# Designing a nanobody against ribosomal protein L7Ae

How can a protein loop grip a surface that mixes exposed backbone, greasy side chains and charges of both signs? That is the problem at this site on L7Ae, an RNA-binding ribosomal protein from Bacillota, where a short strand lies between helices. All structures and binding outcomes here are computed, with none measured.

Target sequence: MQDRILALLGIAARAGKIVSGGFSAEEAVRSRKARLVIIAKDAKNNTIKKFTDKCSFYKIPVCFYGSKDTLGHAVGREDRACVAVTDRGLAESIERLFEDLGKGGCDGNENQ

Starting nanobody: QVQLQESGGGLVMTGGSLRLSCAVSGRTLSDFTMAWFRQAPGKEREFVSGMRANGDRTYSADSVKDRFTISRDKTKNTVYLQMNSLKPEDTAVYYCAATAAPIVLPTIIRQVLSYWGQGTQVTVSS

Numbering runs sequentially along each chain, not by an antibody scheme, and residues belong to the binder unless called the target's. Initially, CDR3 lies along target V62 to F64, while R57 in CDR2 forms a salt bridge with target E99. Each mutant is built from the current lead, the best design so far, and compared with it.

1. R52 in CDR2 grazes target E99. P102 in CDR3 rests against target C55, S56 and K59 to P61, and shares a backbone hydrogen bond with target V62. Following R52Y/P102A, how does predicted binding compare with the starting design's? It is far worse. No reliable pose emerges, so there are no contacts to explain the loss or assign it to either replacement.

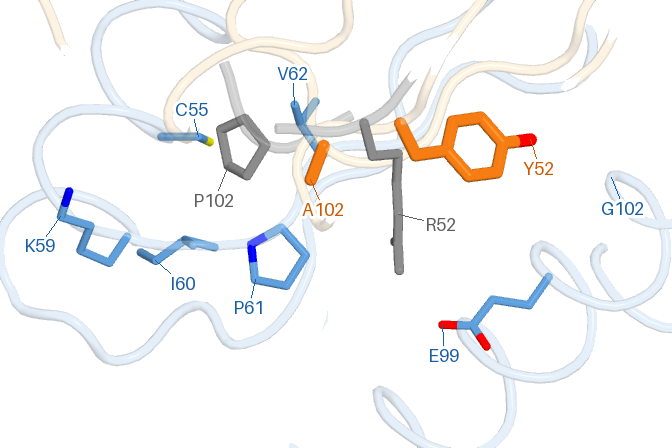
P102A and R52Y near target K59, P61, V62 and E99, with old side chains gray, new ones orange and target residues blue. Only one of the repeated predictions is pictured each time, with dashes for its possible hydrogen bonds; the discussion ignores those that don't recur across predictions.

2. In CDR3, V104 contacts target P61 to C63, E95 and F98, with a backbone hydrogen bond to target V62. L105 brushes target F98 and E99, and Q111 brushes target N45 and I48. After V104P/L105A/Q111E, is the binder predicted to bind more or less avidly? Much less avidly, and the complex cannot be modelled with confidence. Proline lacks an amide hydrogen and could disrupt backbone pairing, though the other replacements may contribute.

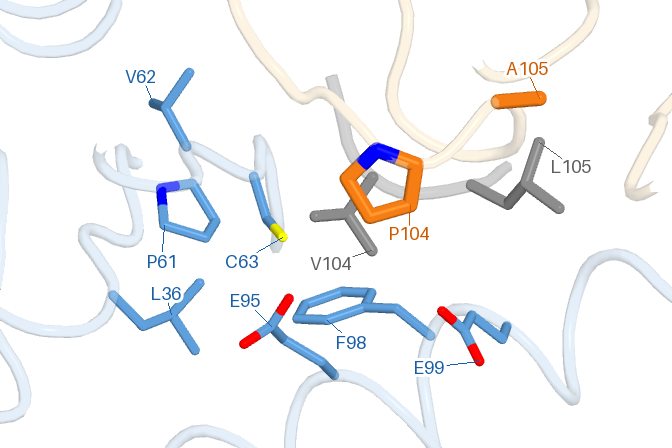
V104P and L105A beside target V62, C63, E95 and F98.

3. M51 in CDR2 has no stable target contact, while P102 and V104 both pair with the backbone of target V62. Does M51S/P102L/V104D make the binder less sticky in the model? No, it is about equally sticky, and the lead stands. Both backbone bonds survive. D104 loses target F98 and sits near the like charge of target E95, but R52 gains a salt bridge to that glutamate, perhaps compensating. Backbone pairing may matter more here than side-chain identity.

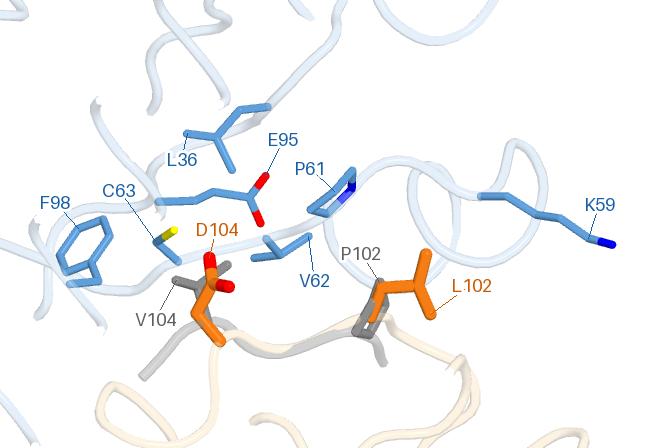
V104D and P102L with target K59, P61, V62 and E95.

4. F32 in CDR1 makes no lasting target contact, and A101 in CDR3 hydrogen-bonds through its backbone to target S56. Is predicted binding diminished in F32L/A101G? No, it is enhanced, and this mutant becomes the lead. G101 keeps the bond and the pose shifts. R52 gains target P61 and a salt bridge with target E95, and T107 gains target C63, while a few CDR3 contacts lapse. The repositioning may explain the gain, but neither replacement is tested alone.

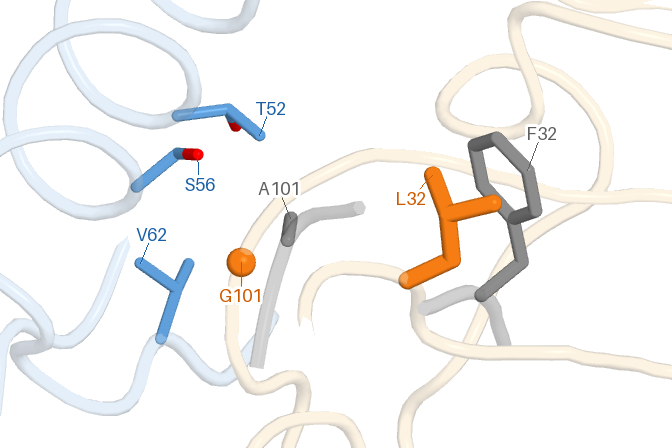
A101G and F32L, shown with target T52, S56 and V62.

5. G101 meets target S56 through its backbone. How does G101Y compare with the current lead in computed binding? It is far worse, with no dependable pose. Glycine and alanine both fit here, so the ring is probably too large for the space beside the target helix.

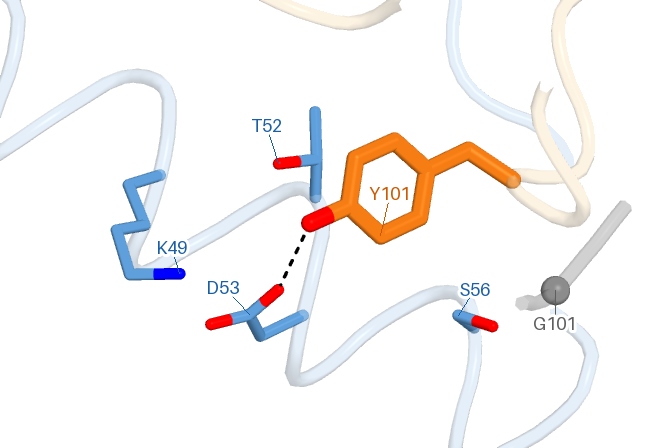
G101Y beside target K49, T52, D53 and S56.

6. V112 in CDR3 lies against target T52 and F64. Is V112A expected to bind more or less avidly? More avidly, it seems, and it takes the lead. A112 retains only target F64, and R52 loses target P61. A smaller side chain might let the loop settle more comfortably, but the contacts do not account for the gain.

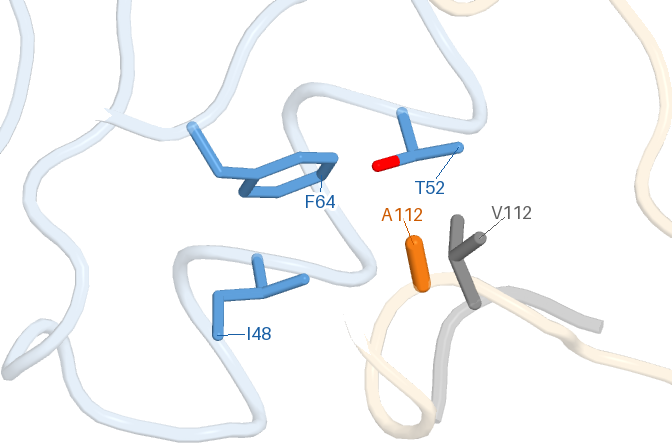
V112A near target I48, T52 and F64.

7. In CDR3, G101 now only skims target S56, P106 rests on target G102, and S114 lightly touches target K49 and D53. Does G101A/P106S/S114D make the modelled binder less sticky? No, it becomes stickier, and all three replacements are kept. In a shifted pose, A101 packs against target T52 and S56, and S106 hydrogen-bonds to the backbone of target F98. D114 forms a salt bridge with target K49, despite lying near target D53. Together these gains seem to outweigh the lost salt bridges from R52 and R57 to target E95.

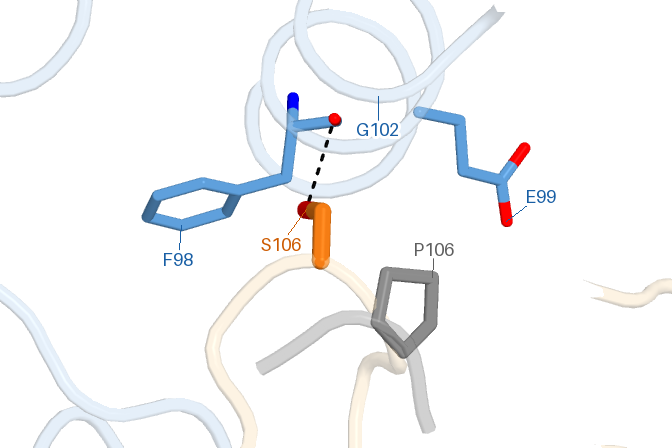
P106S beside target F98, E99 and G102.

8. I103 in CDR3 nestles against target V62 and F64. Is computed binding diminished in I103Y? Yes, greatly, and no credible pose is found. A compact aliphatic side chain probably fits this patch where a long ring with a polar tip cannot.

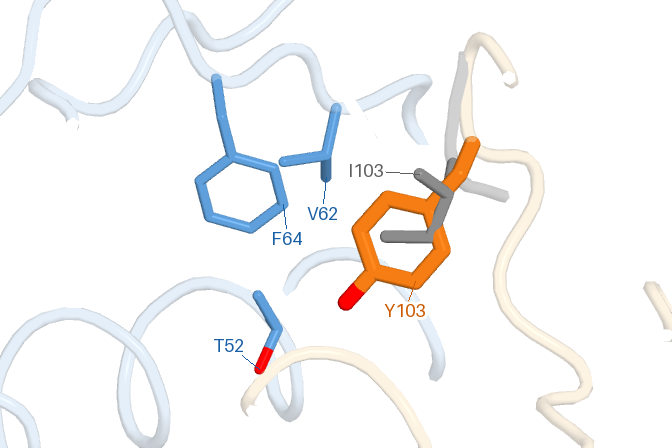
I103Y with target T52, V62 and F64.

9. T107 in CDR3 contacts target C63, F64 and F98 and hydrogen-bonds to the backbone of target F64, a residue that nearby I109 also touches. Following T107V/I109L, how does predicted binding compare with the current lead's? It is worse. The pose moves, and V107 only grazes target F64, while L109 adds target K41 and I48. S106 loses its hydrogen bond, though Q111 gains one to target N45. Valine resembles threonine in shape but lacks the hydroxyl, a plausible but unisolated cause.

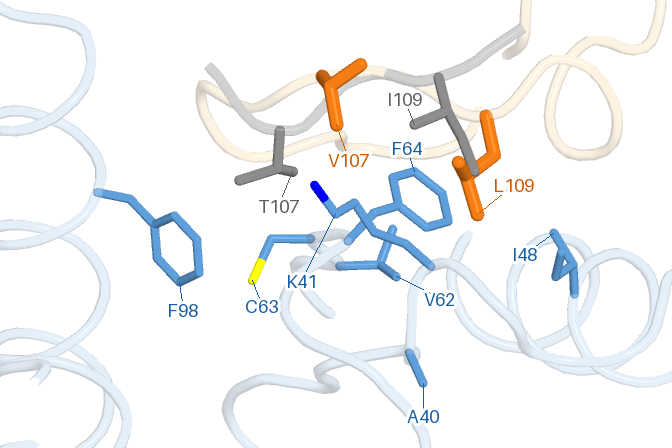
I109L and T107V among target K41, I48, C63, F64 and F98.

10. Y59 in CDR2 lies on target G102, and T107 is hydrogen-bonded to target F64. Is Y59R/T107S predicted to bind more or less avidly? Less avidly. Both new residues keep the old contacts, and only the contact between I103 and target V62 disappears, so the cause is unclear. Threonine's methyl group or the aromatic ring may improve the fit.

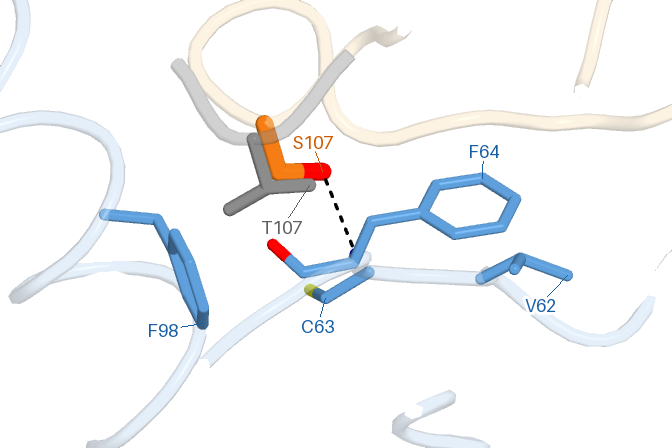
T107S beside target V62, C63, F64 and F98.

11. Y59 still covers target G102. Does Y59F alone make the binder less sticky in the prediction? No, it is about as sticky, and the lead is unchanged. F59 holds the same contact, suggesting that the hydroxyl is dispensable. I103 again loses target V62, so that loss alone probably does not explain the previous result.

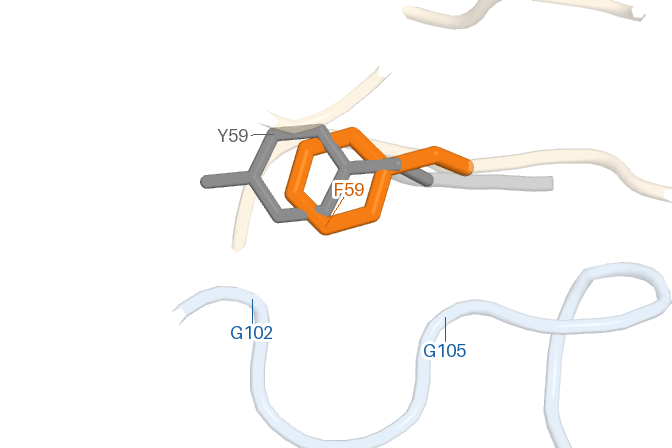
Y59F near target G102 and G105.

12. A100 in CDR3 makes only glancing contact with target S56. Is modelled binding diminished in A100L? No, it is essentially unchanged, and the lead stays. Leucine touches that serine just as lightly, so its extra bulk probably points away from the target.

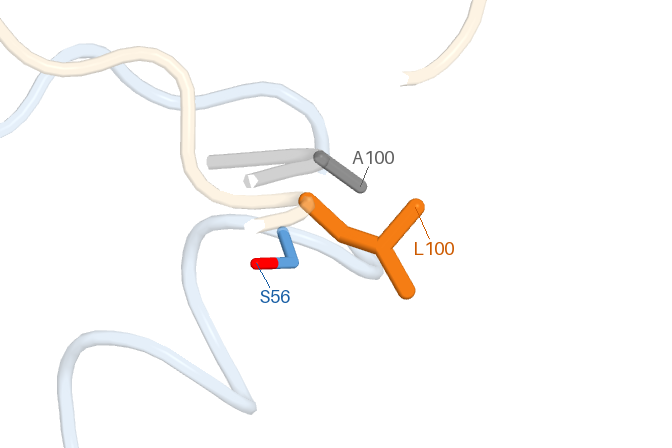
A100L near target S56.

13. In CDR3, T99 has no regular target contact, A112 touches target F64, and D114 pairs with target K49. How does T99V/A112V/D114S compare in predicted binding? It binds comparably and is not adopted. V99 brushes target T52, and V112 regains it as A101 loses it. The salt bridge at 114 vanishes, but R52 and R57 recover theirs with target E95, which may balance the losses.

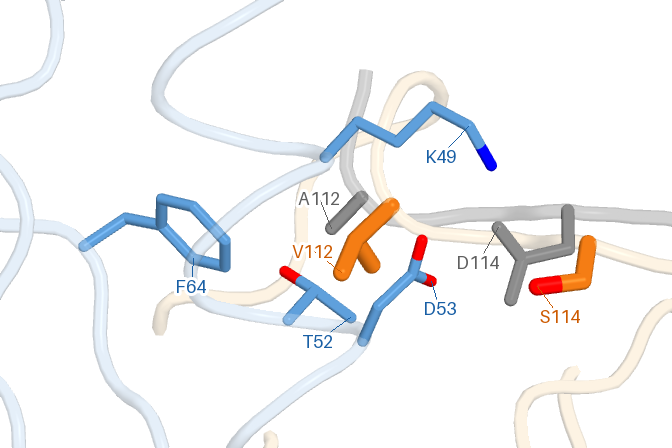
A112V and D114S with target K49, T52, D53 and F64.

14. T58 in CDR2 makes no consistent target contact, and I109 leans on target F64. Is T58S/I109F expected to bind more or less avidly? Less avidly. S58 stays clear, F109 adds target K41, the pose shifts, and I103 loses target V62. As with leucine earlier, a different shape at 109 may displace the loop, though neither replacement there is tested alone.

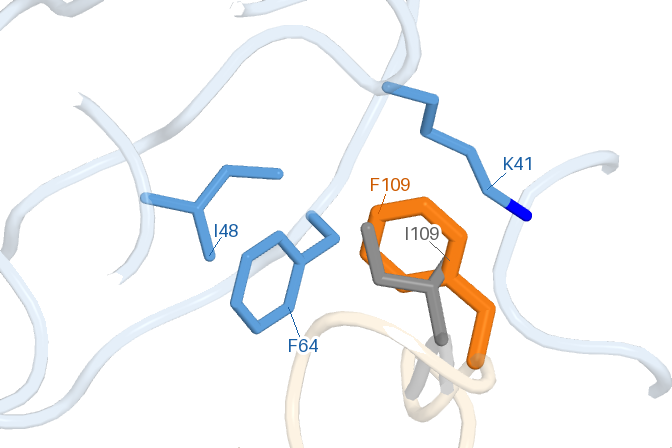
I109F near target K41, I48 and F64.

15. R52 now only brushes target E99, while T107 packs on the target strand and bonds to its backbone. Does R52Y/T107M make the modelled binder less sticky? Yes, much less sticky. The pose changes and Y52 finds no stable partner. M107 reaches target K41, Y65, F98 and L101 but loses the hydrogen bond, which may be costly. R52Y also appears in the first mutant, however, and could share the blame.

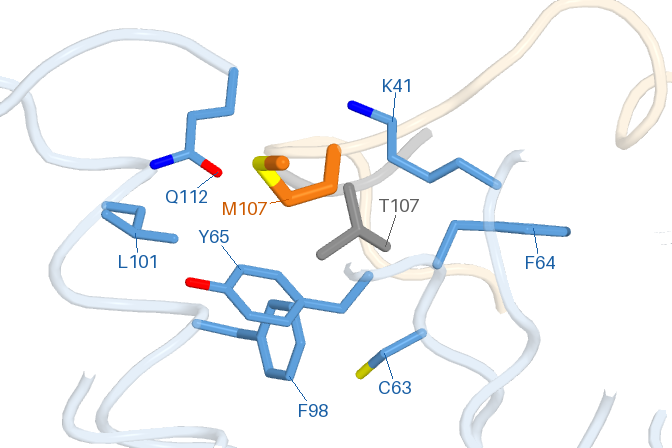
T107M among target K41, F64, Y65, F98 and L101.

16. L29 in CDR1 and T99 in CDR3 lack steady target contacts, and Y59 rests on target G102. Is predicted binding diminished in L29V/Y59F/T99V? No, it is enhanced, and this mutant becomes the lead. V29 stays clear, F59 keeps its contact, and V99 skims target T52. R52 regains target P61, and both R52 and R57 form salt bridges with target E95. Since Y59F alone changes little, the valines or the combination may help indirectly by positioning the loops.

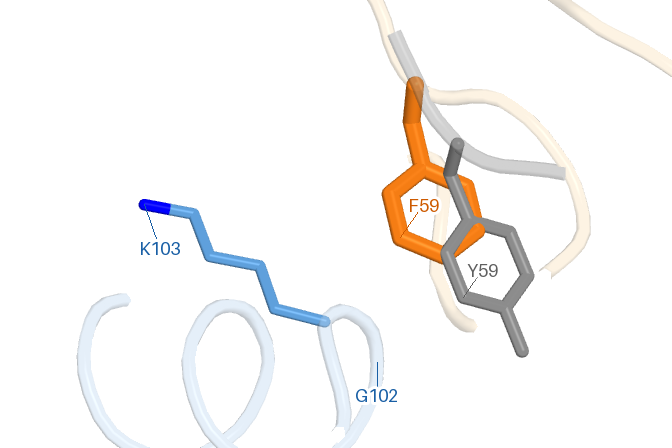
Y59F beside target G102 and K103.

This last mutant is the best design overall. It carries L29V/F32L/Y59F/T99V/P106S/V112A/S114D, has a confidently modelled interface, and is predicted to bind far better than the start.

Final nanobody: QVQLQESGGGLVMTGGSLRLSCAVSGRTVSDLTMAWFRQAPGKEREFVSGMRANGDRTFSADSVKDRFTISRDKTKNTVYLQMNSLKPEDTAVYYCAAVAAPIVLSTIIRQALDYWGQGTQVTVSS

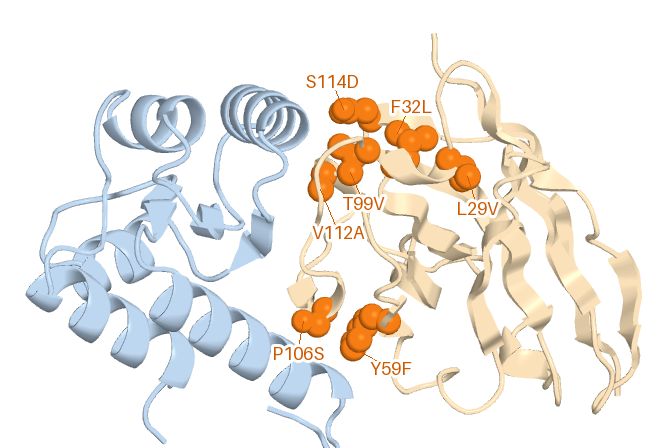
The final complex, with the target pale blue, the binder pale orange and side chains that differ from the start as orange spheres.

What does this target want from a binder? The predictions favor a CDR3 that pairs with the target strand, with the backbones of 102 and 104 bonding to target V62 and threonine at 107 bonding to target F64. Around these bonds, they favor modest nonpolar side chains: alanine at 101 against the target helix, and I103, I109 and A112 against target F64. At the edges, the best design uses R52 and R57 for target E95, R57 also for target E99, and a ring at 59 over target G102. S106 bonds to target F98 and D114 pairs with target K49, though neither benefit is isolated.

The clearest thing to avoid is tyrosine at 101 or 103. Proline at 104, tyrosine at 52, and replacements of T107 or I109 also accompany weaker predicted binding, but only in mutants with several changes.